# Minibinder designs against a Microgenomates carrier domain-containing protein

The target is a carrier domain-containing protein from the Microgenomates group.

Target sequence: MHDEVRNIIAQSLGIDPQDVDETSTLGQDLGLSAGDIAEIVTAVNLKYETEIDPDEAAQAKTVEELFETIGKYVPEDLE

Starting binder: SNESEELEKEIEELKEEAQELYDEIMELFKELDEAKASNDPDSDKEIEEIDKEIKELEKEMWELIRQLRAVKAELAQ

The two are predicted to dock like this:
Amino acid sequence: MHDEVRNIIAQSLGIDPQDVDETSTLGQDLGLSAGDIAEIVTAVNLKYETEIDPDEAAQAKTVEELFETIGKYVPEDLE
Amino acid sequence: SNESEELEKEIEELKEEAQELYDEIMELFKELDEAKASNDPDSDKEIEEIDKEIKELEKEMWELIRQLRAVKAELAQ
Repeated sequence: MHDEVRNIIAQSLGIDPQDVDETSTLGQDLGLSAGDIAEIVTAVNLKYETEIDPDEAAQAKTVEELFETIGKYVPEDLE
Repeated sequence: SNESEELEKEIEELKEEAQELYDEIMELFKELDEAKASNDPDSDKEIEEIDKEIKELEKEMWELIRQLRAVKAELAQ
């Protein structure tokens, strides 16, 4: 799950997934707006067939916090 | 089996519909970004209207996702 979400983030930003570190701040370090996060979450919803609320996800400050929010909605895979 | 093939076809049709909604939502996110980049006071109303449309389409996509999961569960039986 984390590696696949990291890839989606990287594609949204046009960067290498290796440059998406879990301690990176979504706004300061990566330059993602709330709208960018909503866009990422919409892609995750389609890929994982889930219903993540983009407004909830936009409250995350770091990549790790975003993974925690996504993990609430992607319940079953031990990827 | 014809029954499994019919369920698999339904799954693919639902995936196509969800993808179409996703593409439409992405266009709306692009329009939202363009409206937010403007300093025009009229953009505030446009931003609200686009956000509302995005939320309506997200609800439609969630409904398709629920149907997709239900059909996949039926196939697994």

All structures and binding outcomes here are computed predictions, not measurements.

## The binder's first helix

The binder edits Y22→Q and M26→N together score below the starting design, which remains the reference. Y22 lies against target T42, A43 and L46, and M26 against E39 and T42. Q22 only grazes T42, and N26 keeps no stable contact. The binder shifts, bringing its D51 and I54 to target S33 and G35, but this apparently cannot replace the lost nonpolar packing.

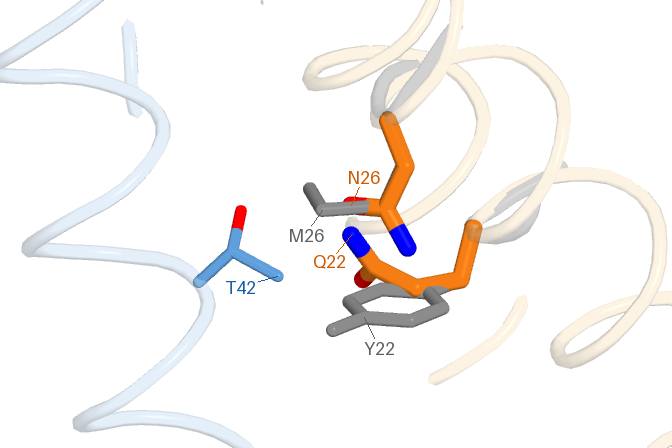
Y22→Q and M26→N near target T42, with old side chains in gray, new ones in orange and target residues in blue. Each close-up shows one of several predicted models, with close polar atoms joined by dashes; the text counts only contacts that most of the models share.

A35→V leaves predicted affinity about the same and is not kept. Neither side chain makes a lasting contact with the target.

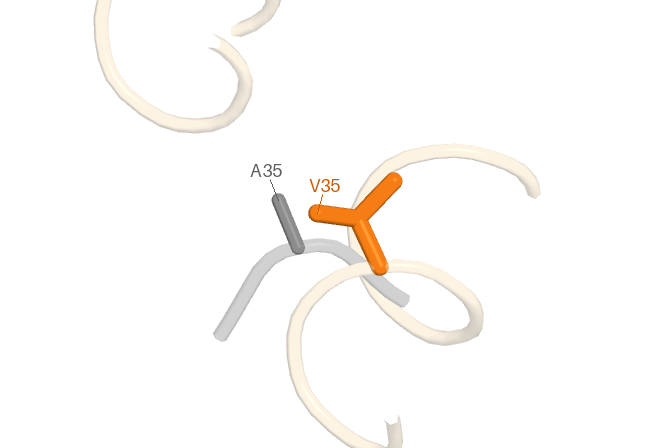
A35→V, with no target residue close enough to draw.

F29→Q underperforms by a wide margin in silico. The F29 ring rests on target A38 and E39, whereas the glutamine design has no reliable placement. A polar amide is probably a poor substitute for that broad nonpolar face.

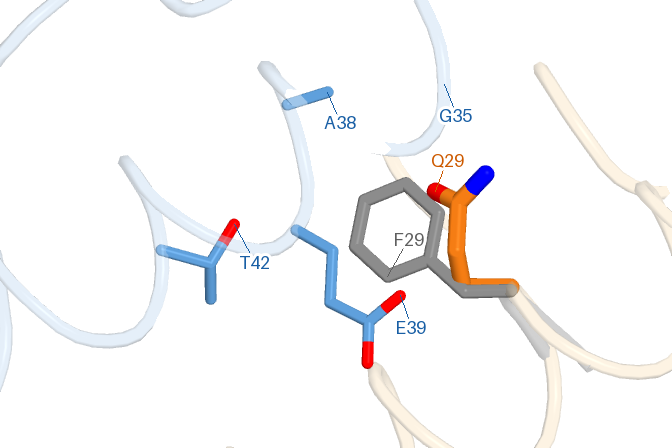
F29→Q overlaid on the reference pose, with target G35, A38, E39 and T42.

## Both sides of target T42

E58→R, in the second helix, is expected to hurt binding. The glutamate's hydrogen bond to target T42 is removed, and the pose becomes uncertain. Although the target is acidic, a long, positive side chain may fit this spot poorly.

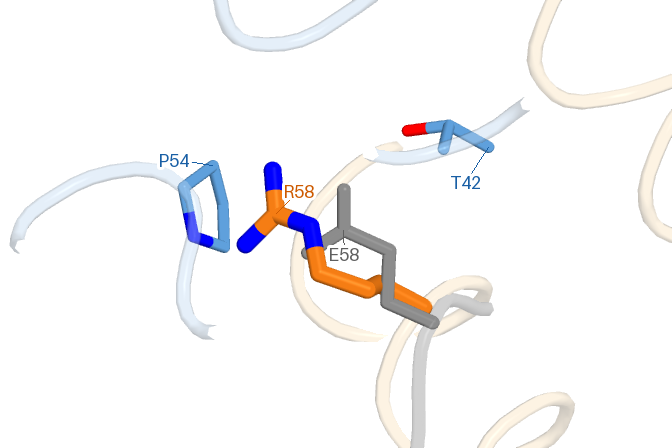
E58→R beside target T42 and P54.

With F29→I, predicted affinity is much lower. Isoleucine is hydrophobic, yet no dependable pose emerges. Covering target A38 and E39 seems to require the ring's reach or flat shape as well.

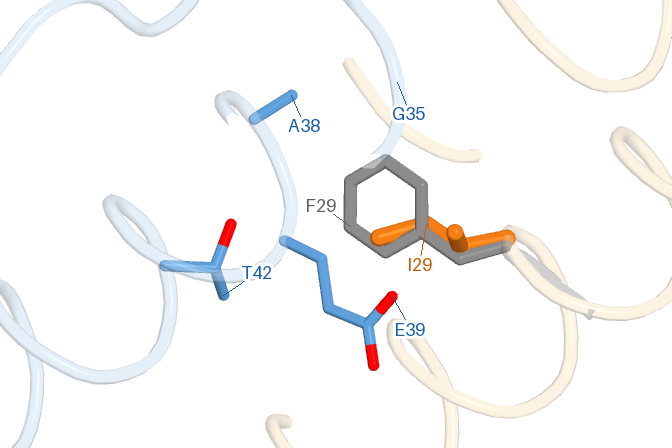
F29→I overlaid on the reference pose, with target G35, A38, E39 and T42.

Y22→F scores level with the reference and is not adopted. Phenylalanine covers target T42, A43 and L46 just as tyrosine does, so the hydroxyl appears dispensable.

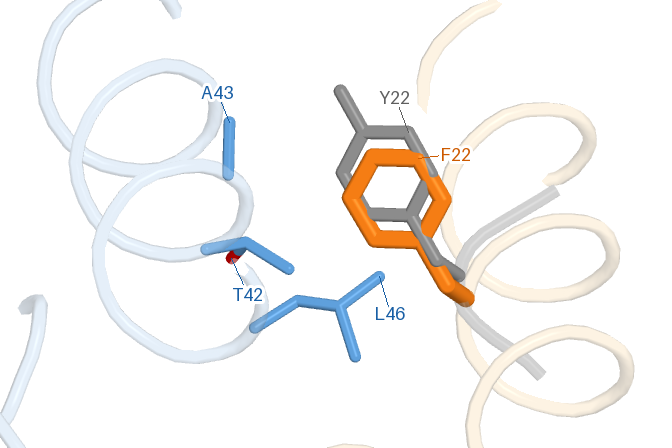
Y22→F beside target T42, A43 and L46.

## The middle of the second helix

With W62→M, the modelled interface improves, and this design becomes the reference. Methionine retains tryptophan's contacts with target E51 and P54, and binder E58 now also reaches P54. A slimmer, flexible side chain may let the helix settle more closely.

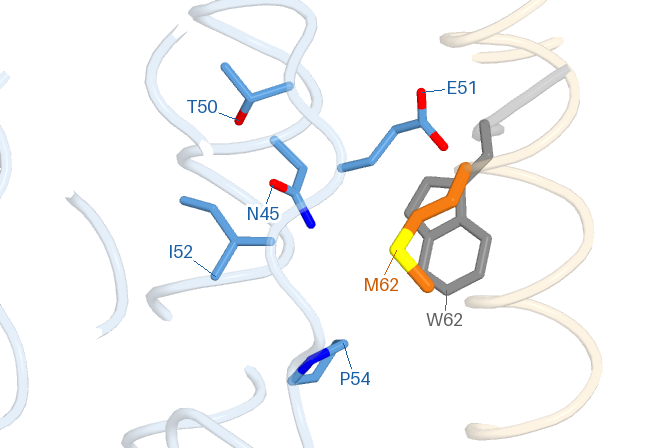
W62→M among target N45, T50, E51, I52 and P54.

M61→K scores far below the new reference. M61 sits against target T42, and with lysine the binder has no well-defined position. The likely cost is a charge placed in a largely nonpolar contact.

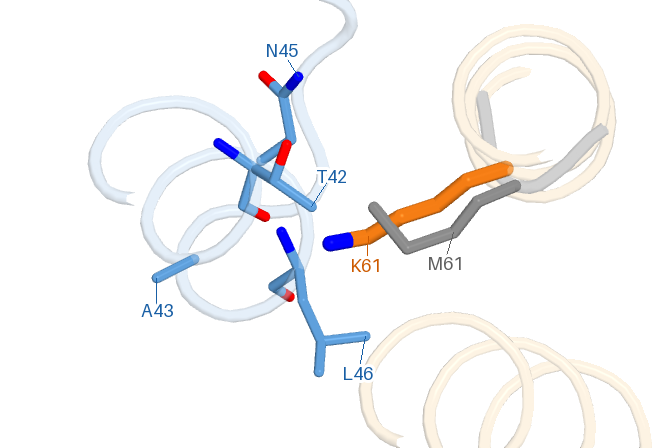
M61→K overlaid on the reference pose, with target T42, A43, N45 and L46.

Combining Y22→K with M61→G is expected to hurt severely. The pair removes the ring over target T42, A43 and L46 and the methionine against T42, leaving no trustworthy pose. Glycine can also weaken a helix, but the two effects cannot be separated.

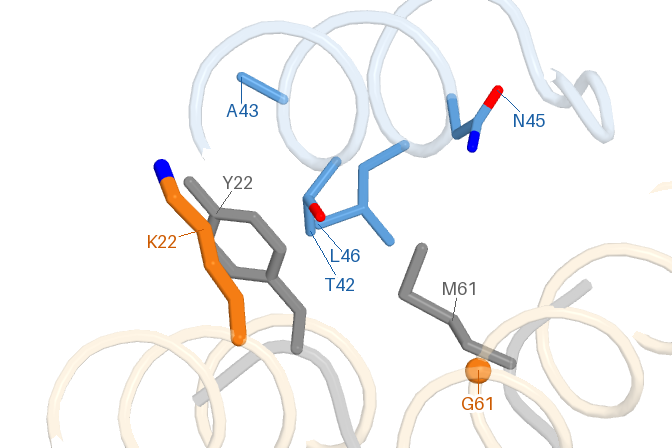
Y22→K and M61→G near target T42, A43, N45 and L46.

M61→F makes little predicted difference, so methionine stays. The ring touches target N45 and L46 as well as T42, and binder E58 gains packing on T42. However, binder I25 loses T42, and E58 and M62 lose P54, so gains and losses plausibly cancel.

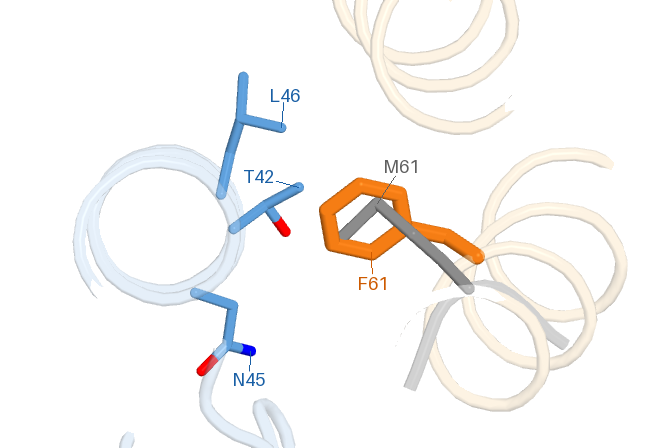
M61→F beside target T42, N45 and L46.

## Contacts along both helices

Under F29→I with R66→I, the modelled interface deteriorates sharply, and the pose is unresolved. The edits remove the ring from target G35, A38 and E39 and the salt bridge from R66 to target E51. F29→I was already very costly alone, so this says little about R66.

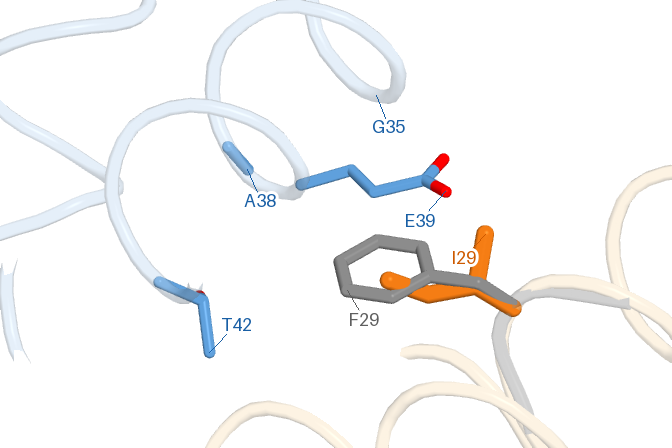
F29→I overlaid on the reference pose, with target G35, A38, E39 and T42.

E58→I with R69→L also underperforms heavily in silico. In the reference, E58 hydrogen-bonds to target T42 and touches P54, while R69 forms a salt bridge with target E51. Neither new side chain can make those polar interactions, and no convincing pose remains. This design alone cannot apportion the loss.

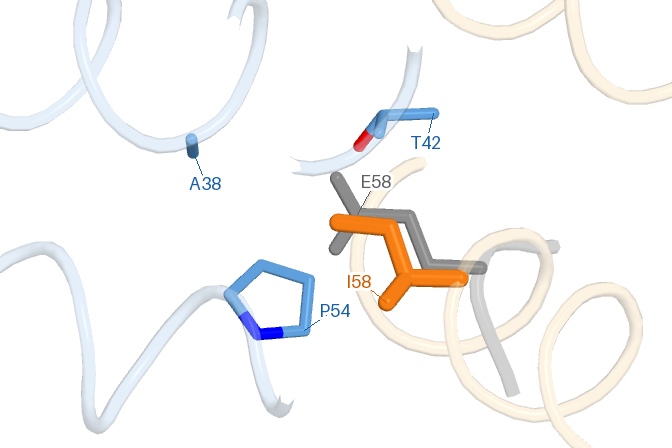
E58→I overlaid on the reference pose, with target A38, T42 and P54.

Predicted affinity is lower with Y22→L and F29→M. L22 keeps target A43 and L46 but misses T42, while M29 holds E39 and trades G35 and A38 for D36. Binder I25, M26 and E58 also lose contacts with T42. New packing by binder A18 on L46 and K72 on E49 does not seem to compensate for uncovering that threonine.

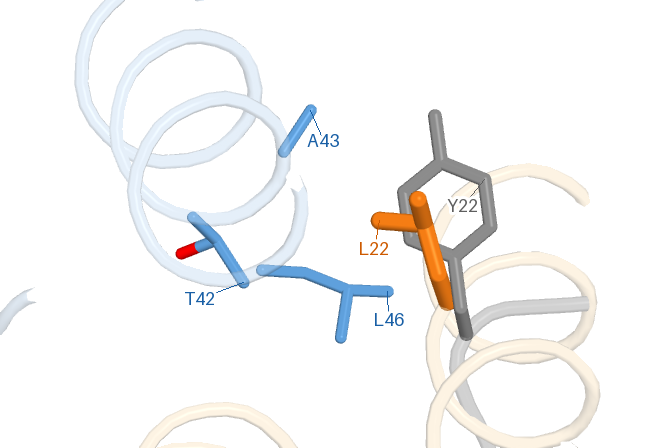
Y22→L beside target T42, A43 and L46, with the old binder overlaid on the new pose.

I65→P scores far below the reference. I65 nestles against target N45, E49 and T50, while the proline design finds no reliable pose. Proline lacks a backbone amide hydrogen, so it probably distorts the helix besides removing that packing.

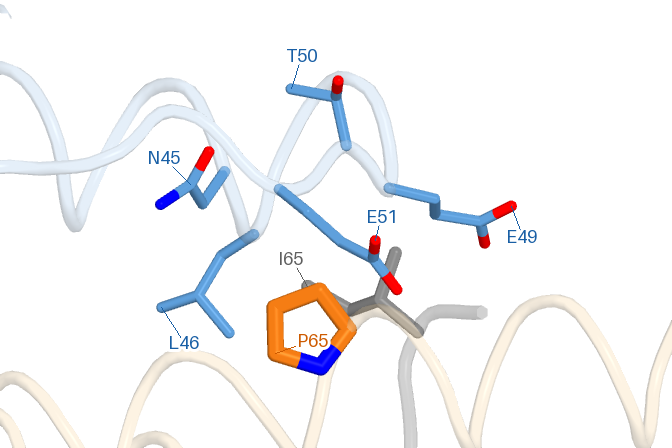
I65→P near target N45, L46, E49, T50 and E51.

E58→I alone outperforms the reference in silico and is carried forward alongside M62. The contacts do not explain the gain: the hydrogen bond to target T42 disappears, I58 only brushes T42 and P54, and binder M62 loses P54. Since arginine also fares poorly here, the site may prefer an uncharged residue. The result points to R69→L as the damaging edit in the earlier pair.

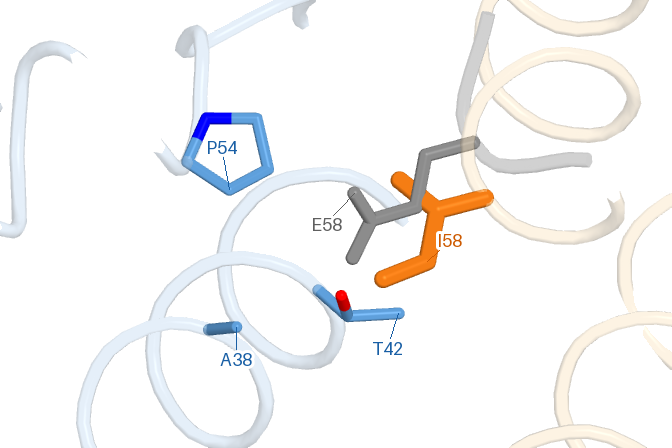
E58→I beside target A38, T42 and P54.

## Facing target E49

With I65→V and L68→D together, predicted affinity is far lower, and the binder's placement is uncertain. Valine shortens the side chain that meets target N45, E49 and T50. Aspartate replaces leucine's packing on E49 with a charge likely to repel it. Either edit could be responsible.

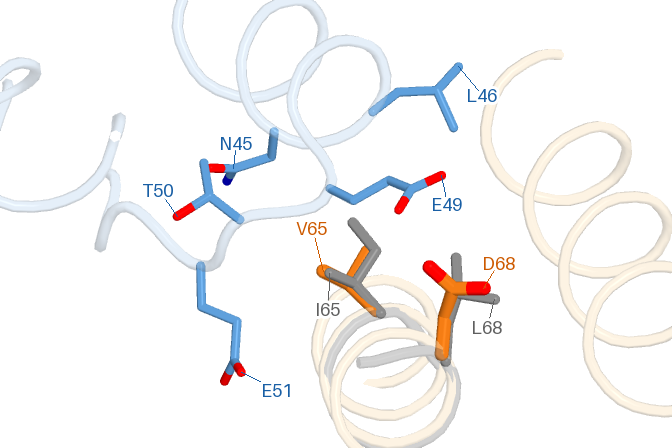
I65→V and L68→D overlaid on the reference pose, with target N45, L46, E49, T50 and E51.

L68→R is expected to hurt. Arginine forms a salt bridge with target E49 in place of leucine's packing, and binder M61 loses contact with L46. An exposed charge pair may be worth less here than nonpolar contact, especially as binder K72 already pairs with E49.

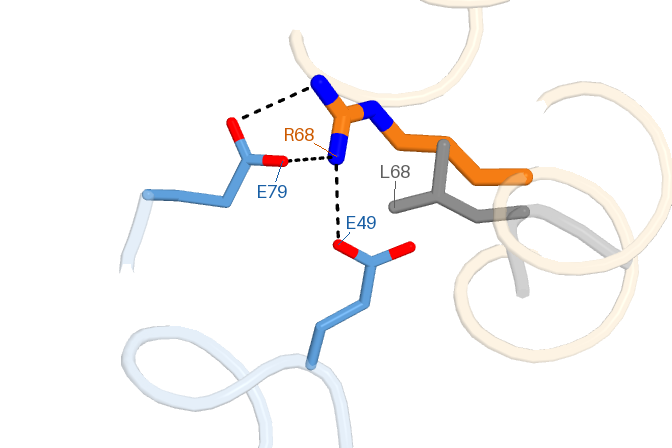
L68→R with target E49 and E79.

## The first helix and the connecting loop

N2→P with A18→I scores above the reference and replaces it. Position 2 stays clear of the target, and position 18 only skims target L46 before and after, so the contacts offer no explanation. Proline is often tolerated at the start of a helix, and isoleucine adds nonpolar bulk near L46, but neither edit can be credited alone.

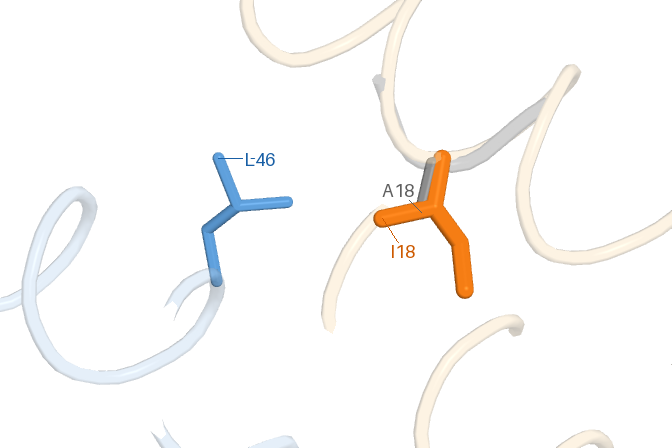
A18→I beside target L46.

S38→A, in the binder's loop, leaves the modelled interface essentially unchanged and is not retained. Neither serine nor alanine engages the target steadily.

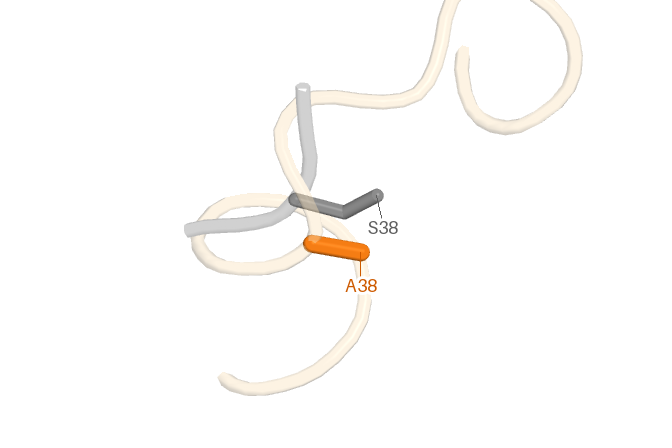
S38→A, with no target residue near enough to show.

## The interface as a whole

The best design carries N2→P, A18→I, E58→I and W62→M. It scores far above the starting binder, and its interface is predicted with confidence.

Final binder: SPESEELEKEIEELKEEIQELYDEIMELFKELDEAKASNDPDSDKEIEEIDKEIKELIKEMMELIRQLRAVKAELAQ

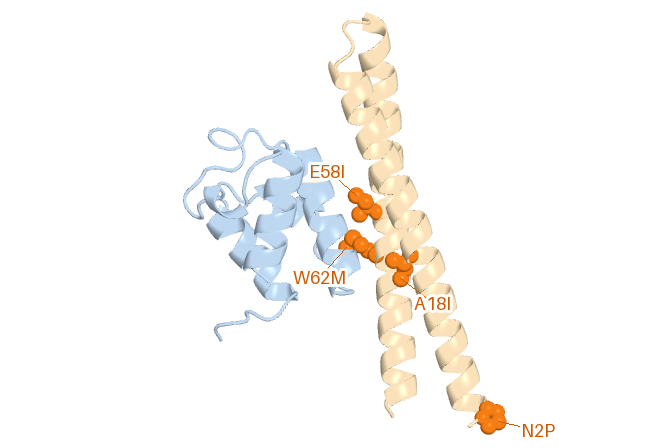
The final complex, with the target in pale blue, the binder in pale orange and the side chains that differ from the start as orange spheres.

The predictions favor nonpolar coverage of the target helix from G35 to L46, centered on T42. Binder F29 covers G35, A38 and E39, and no tested replacement matches it. Position 22 suits an aromatic ring, either tyrosine or phenylalanine, over T42, A43 and L46, with binder I25 and M26 adding to the packing on T42. Position 61 accepts methionine or phenylalanine. Methionine is preferred to tryptophan at 62, and isoleucine to glutamate at 58.

At the target's E49–E51 loop, the predictions favor packing by binder I65 and L68, flanked by positive side chains. Binder R66 and R69 pair with E51, and K72 with E49. The evidence is clearest for R69, since R66 is never edited alone and K72 is untested.

They disfavor glutamine or isoleucine at 29, proline at 65, and positive residues at 58, 61 or 68. Even on this acidic target, a new salt bridge is not expected to be an automatic gain when it displaces nonpolar packing.